Engineer: The target is the RNA-binding protein KhpA from Chloroflexota, possibly a single domain of it: MEELIRYLAESLVEQPDRVRVYTKETRHETIIKLRVAQQDVGRVVGRNGRVANAMRALLEVAARNHRKPVLLEID

The starting binder is an antibody Fv, with heavy (HC) and light (LC) chains each numbered sequentially: VH: QVQLVQSGAEVKKPGASVKVSCKASGYTFTDYKANWVRQAPGQGLEWMGDIFLGFNFKQYDKKFQGRVTMTRDTSISTAYMELSRLRSDDTAVYYCARDLVDEETATGMDVWGQGTTVTVSS VL: DIQMTQSPSFLSASVGDRVTITCRASQGIDNDLAWYQQKPEKAPKRLIYAADNLDSGVPSRFSGSGSGTEFTLTISSLQPEDFATYYCQQLDDPPFTFGQGTKLEIK

Where does it sit?

Analyst: Across the target's Arg47–Asn48–Gly49 loop, helical residues from Val45 to Arg56, and the strand from Leu71 to Ile74, with a further contact at Glu29. All structures and binding effects here are computed, with no experimental test.

Engineer: Each round builds on the best design so far, the incumbent, and is judged against it. What do HC Ala106Leu and LC Asp92Gln do?

Analyst: They are predicted to improve binding, and both carry forward. Neither original residue has a steady contact. HC Leu106, in CDR-H3, now rests against target Arg47 and Asn48, while LC Gln92 hydrogen-bonds to Arg47. HC Gly54 and Phe55 also pick up target Arg56. Longer side chains probably enclose the loop better, though neither substitution can take sole credit.

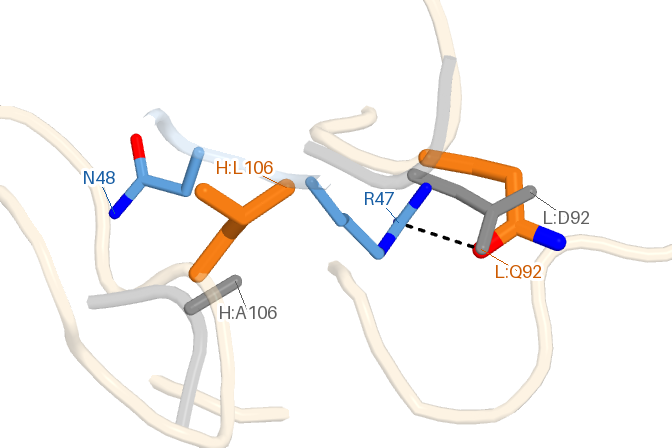
HC Ala106Leu and LC Asp92Gln beside target Arg47 and Asn48, with old side chains gray, new ones orange and target residues blue. The close-ups each come from a single predicted structure, whose polar contacts are dashed; the discussion ignores those that don't recur across predictions.

Engineer: What about HC Phe55Lys, in CDR-H2?

Analyst: It is predicted to impair binding severely. HC Phe55 lies against target Gly49, Ala52, Arg56, Leu72 and Ile74, and forms a backbone hydrogen bond with Ile74. The variant cannot be placed reliably on the target. A charged lysine likely suits this mostly nonpolar patch between helix and strand poorly, especially beside an arginine.

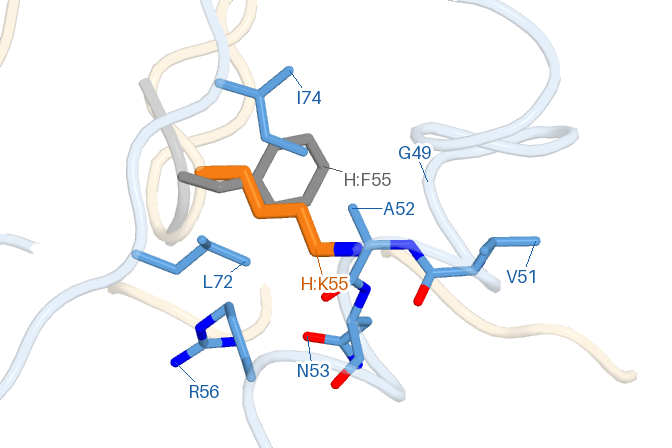
HC Phe55Lys laid onto the incumbent's pose, near target Ala52, Arg56, Leu72 and Ile74.

Engineer: And HC Phe52His, HC Val101Asn and LC Leu91Ala together?

Analyst: The combination is predicted to impair binding greatly. In the incumbent, HC Phe52 covers target Asn48 and Gly49, HC Val101 covers Gly49 and Asn53, and LC Leu91 grazes Arg47. No dependable complex emerges for the variant. Polar replacements may weaken that packing, but the three effects cannot be separated.

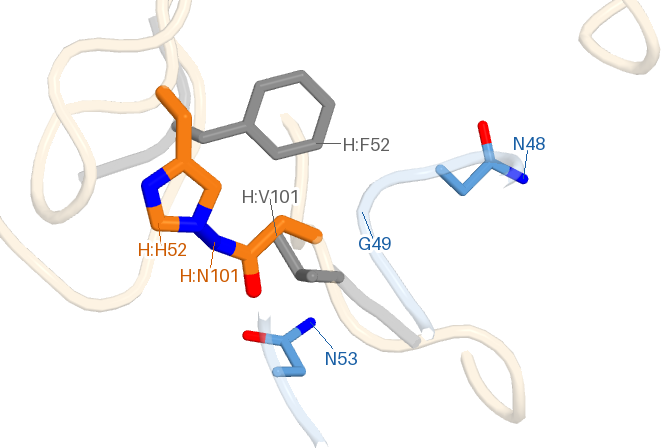
HC Val101Asn and Phe52His with target Asn48, Gly49 and Asn53.

Engineer: How does the round with HC Phe52Tyr and Gly54Asp go?

Analyst: This pair is predicted to impair binding sharply. It adds a hydroxyl to the ring against target Asn48 and Gly49, and replaces a glycine that has a backbone hydrogen bond with target Arg56. Aspartate near arginine might seem attractive, but the variant's placement is too uncertain for contacts to explain the result.

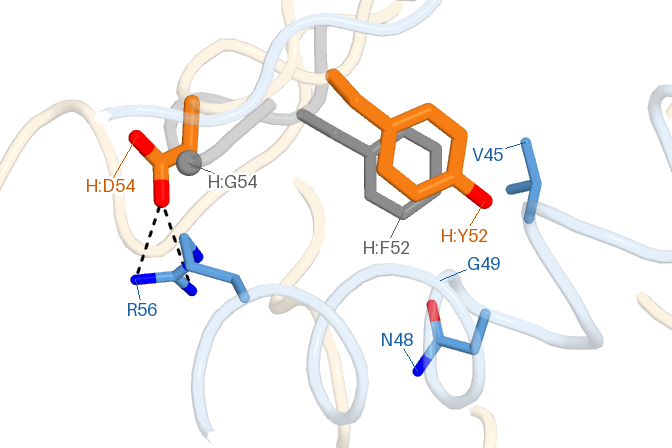
HC Phe52Tyr and Gly54Asp with target Val45, Asn48, Gly49 and Arg56.

Engineer: What follows from HC Lys33His with HC Val101Ser?

Analyst: They are predicted to impair binding by a wide margin. HC Lys33 hydrogen-bonds to target Asn48, and HC Val101 sits against Gly49 and Asn53. Histidine may lack the reach and serine the nonpolar bulk, though without a trustworthy model of the variant that remains inference.

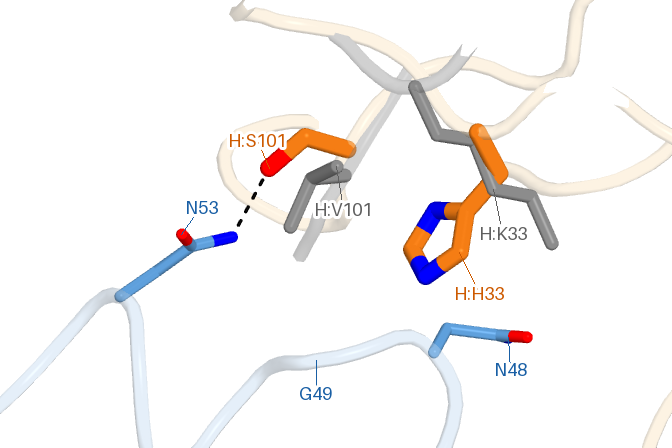
HC Val101Ser and Lys33His with target Asn48, Gly49 and Asn53.

Engineer: What does HC Glu103Asp do on its own?

Analyst: It is predicted to leave binding essentially unchanged, so the incumbent stays. A backbone hydrogen bond with target Arg50 gives way to glancing contact with Asn48 and Arg50, and HC Gly54 and Phe55 let go of target Arg56. Keeping the negative charge may be enough here, and the lost contacts appear dispensable in this setting.

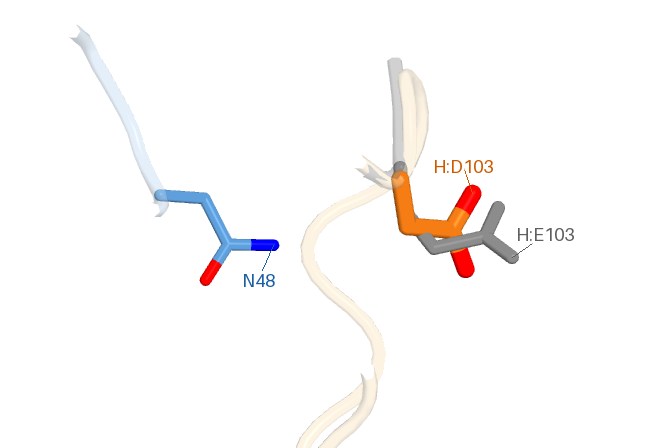
HC Glu103Asp beside target Asn48.

Engineer: And HC Phe55Val with HC Asn56Gly?

Analyst: Together they are predicted to impair binding. Valine keeps most of phenylalanine's partners, including the backbone bond to target Ile74, but misses Gly49. Glycine gives up asparagine's packing against target Glu73 and merely brushes Ile74, while HC Gly54 loses its bond to target Arg56. The smaller residues probably cover less surface and may loosen CDR-H2.

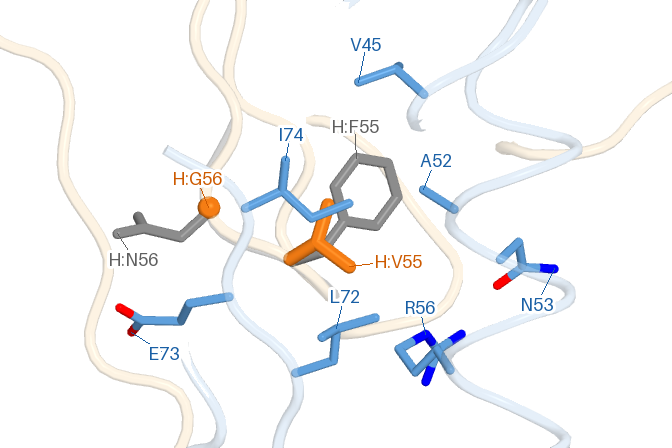
HC Phe55Val and Asn56Gly with target Ala52, Arg56, Leu72, Glu73 and Ile74.

Engineer: How do HC Phe52Leu, HC Gly54Pro and LC Asp32Thr fare?

Analyst: This set is predicted to improve binding and becomes the incumbent. HC Pro54 packs against target Arg56, replacing glycine's backbone hydrogen bond. HC Leu52 only skims target Val45, Asn48 and Gly49, and LC Thr32 gives up aspartate's salt bridge to Arg47. HC Phe55 shifts its packing from target Ile74 to Asn53. Proline may stiffen CDR-H2 in a useful shape, but its effect is not isolated, and the contacts alone do not explain the gain.

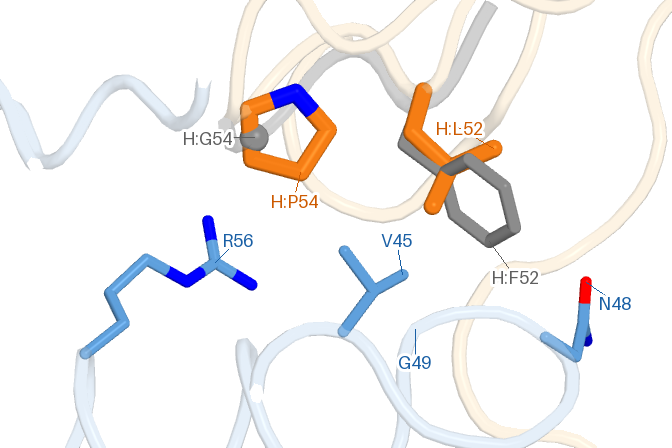
HC Phe52Leu and Gly54Pro with target Val45, Asn48, Gly49 and Arg56.

Engineer: What about HC Leu100Tyr and Leu106Lys, both in CDR-H3?

Analyst: They are predicted to impair binding heavily. HC Tyr100 loses leucine's backbone hydrogen bond with target Asn48. HC Lys106 trades packing against Asn48 for a positive charge close to target Arg47, where repulsion is a plausible cost. HC Asp102 also loses its packing against target Arg50 and its hold on Asn53.

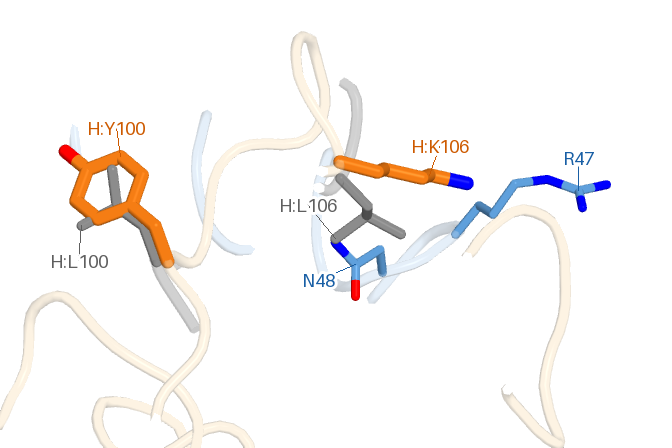
HC Leu106Lys and Leu100Tyr near target Arg47 and Asn48, with the old binder laid onto the new pose.

Engineer: Next come HC Asp31Asn, Leu52Val and Leu106Ile. What happens?

Analyst: The three are predicted to impair binding severely. HC Asp31 forms a salt bridge with target Arg56, HC Leu52 lightly meets the loop, and HC Leu106 leans on target Asn48. The variant has no reliable bound arrangement. Although each change looks conservative, removing a charge and moving side-chain branches nearer the backbone could together spoil the fit.

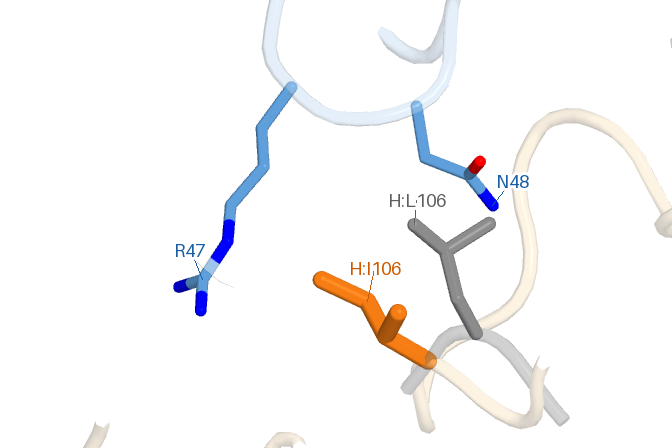
HC Leu106Ile with target Arg47 and Asn48.

Engineer: And HC Asp102Tyr alone?

Analyst: That substitution is predicted to impair binding. Tyrosine keeps the backbone bond with target Asn48 and lies against Gly49 and Asn53, but loses aspartate's salt bridge to Arg50 and hydrogen bond to Asn53. Farther off, HC Thr30 and Asp31 lose their bonds to target Arg56, and HC Lys33 its bond to Asn48. A small acid seems to suit this basic, polar spot better than a bulky ring.

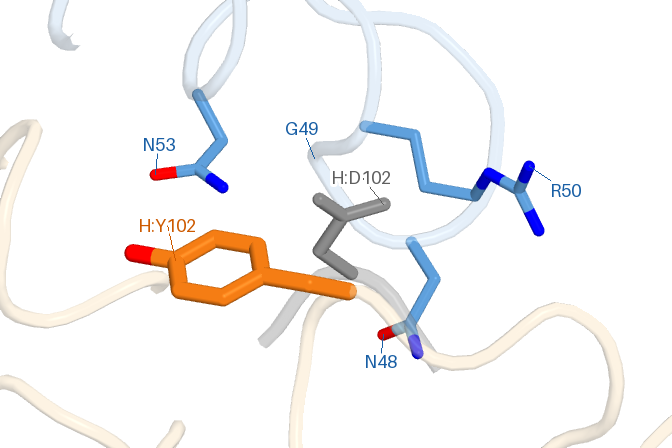
HC Asp102Tyr with target Asn48, Gly49, Arg50 and Asn53.

Engineer: What does the round with HC Phe57Val give?

Analyst: Valine is predicted to improve binding, and it joins the incumbent. Phenylalanine contacts target Val41 and Val45, whereas valine contacts Val45 and Ile74. The compact nonpolar side chain probably fits better where helix meets strand. As the only change, it earns the credit.

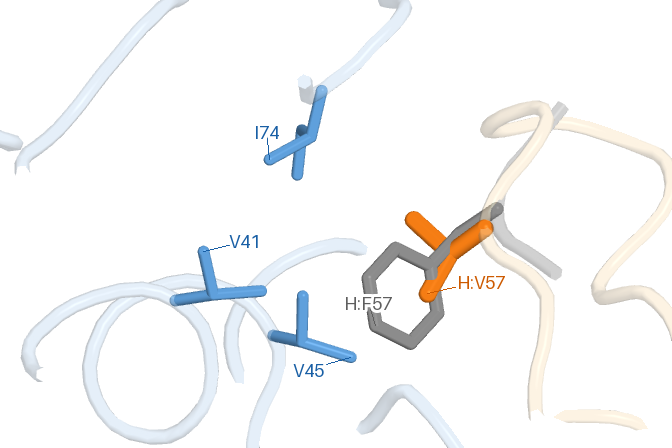
HC Phe57Val with target Val41, Val45 and Ile74.

Engineer: How about HC Leu52Phe, HC Thr105Val and LC Gln92Asp?

Analyst: These are predicted to impair binding greatly. HC Phe52 reaches target Gly49 as well as Asn48, which leucine by now packs against. HC position 105 has no lasting contact either way. LC Asp92 loses glutamine's backbone hydrogen bond with target Arg47. That loss may matter, consistent with the first round, but again the substitution comes with others.

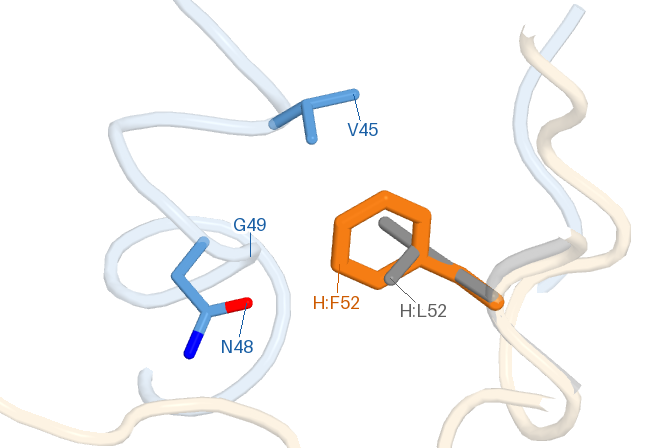
HC Leu52Phe with target Val45, Asn48 and Gly49.

Engineer: What do HC Thr30Arg and LC Leu91Tyr do?

Analyst: The pair is predicted to impair binding sharply. HC Arg30 keeps the backbone bond with target Arg56, adding a salt bridge to Glu29 and packing against Leu71. Meanwhile, framework HC Thr74 loses its hydrogen bond to that glutamate, and LC Tyr91 lacks leucine's faint contact with target Arg47. These contacts do not account for so large a decline.

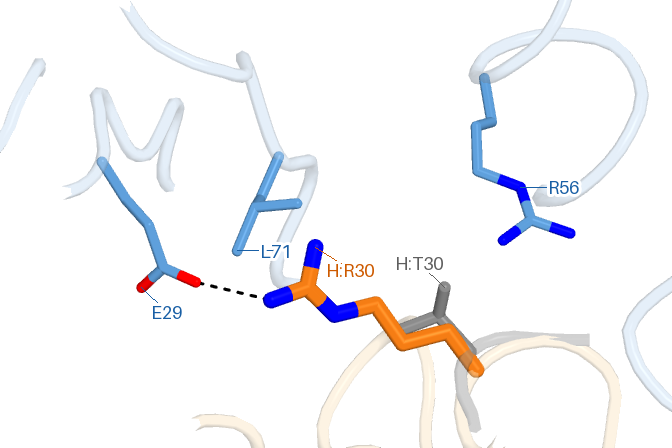
HC Thr30Arg with target Glu29, Arg56 and Leu71.

Engineer: And HC Phe55Ile by itself?

Analyst: Isoleucine is predicted to impair binding severely. In the incumbent, the ring nestles among target Ala52, Asn53, Arg56 and Leu72, with the backbone bonded to Ile74. The variant yields no convincing complex. Being hydrophobic is apparently insufficient here, and the ring's flat shape and reach probably matter.

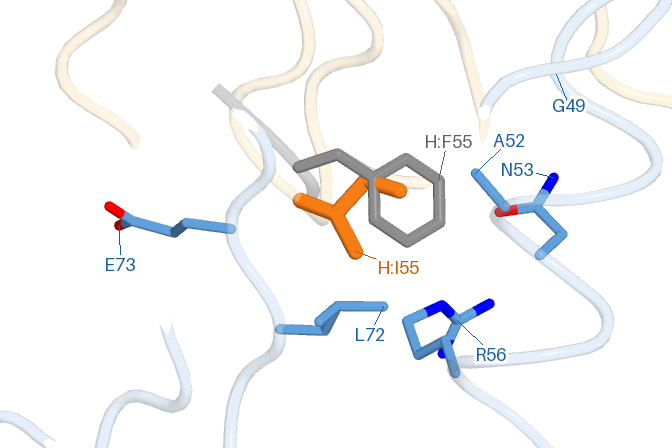
HC Phe55Ile with target Ala52, Asn53, Arg56 and Leu72.

Engineer: What about HC Phe55Val, HC Val101His and LC Gln92Glu?

Analyst: This combination is predicted to impair binding heavily. It removes the same ring, enlarges a residue that just brushes target Asn48 and Gly49, and puts a charge on one bonded to target Arg47. The new contacts cannot be modeled with confidence. Earlier rounds make the missing ring a likely contributor, without clearing the other substitutions.

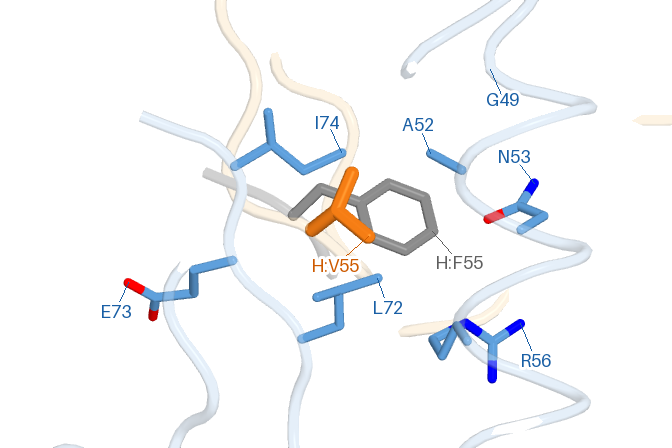
HC Phe55Val with target Ala52, Asn53, Arg56, Leu72 and Ile74.

Engineer: Which design comes out best overall?

Analyst: The incumbent carrying HC Phe52Leu, Gly54Pro, Phe57Val and Ala106Leu, with LC Asp32Thr and Asp92Gln. Together they are predicted to improve binding greatly over the start. Its sequence is: VH: QVQLVQSGAEVKKPGASVKVSCKASGYTFTDYKANWVRQAPGQGLEWMGDILLPFNVKQYDKKFQGRVTMTRDTSISTAYMELSRLRSDDTAVYYCARDLVDEETLTGMDVWGQGTTVTVSS VL: DIQMTQSPSFLSASVGDRVTITCRASQGIDNTLAWYQQKPEKAPKRLIYAADNLDSGVPSRFSGSGSGTEFTLTISSLQPEDFATYYCQQLQDPPFTFGQGTKLEIK

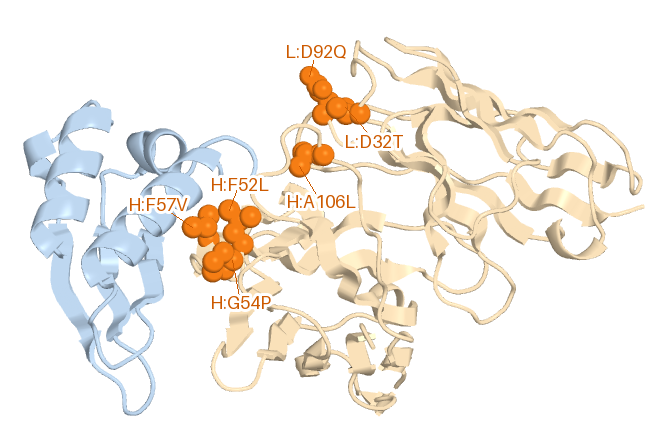
The whole final complex, with the target pale blue, the binder pale orange and side chains that differ from the start as orange spheres.

Engineer: So what does this target want from a binder?

Analyst: Between the target's helices and strand, the predictions favor nonpolar side chains of particular shapes: phenylalanine at HC 55, with its backbone paired to target Ile74, and a compact valine at HC 57. Single substitutions support both, as well as aspartate at HC 102 beside target Arg50 and Asn53.

The remaining preferences rest on combined substitutions and are less certain. Around target Arg47 and Asn48, the predictions favor leucines at HC 52, 100 and 106, with hydrogen bonds from HC Lys33 and neutral LC Gln92. At target Arg56, they favor the charge of HC Asp31 and the packing of HC Pro54.

They disfavor replacing the HC 55 ring with lysine or a branched side chain, putting a bulky ring at HC 102, and, more tentatively, placing a positive charge near target Arg47 or a polar residue at HC 101. Salt bridges alone are a poor guide, since a favored variant loses one and a strongly disfavored variant gains one.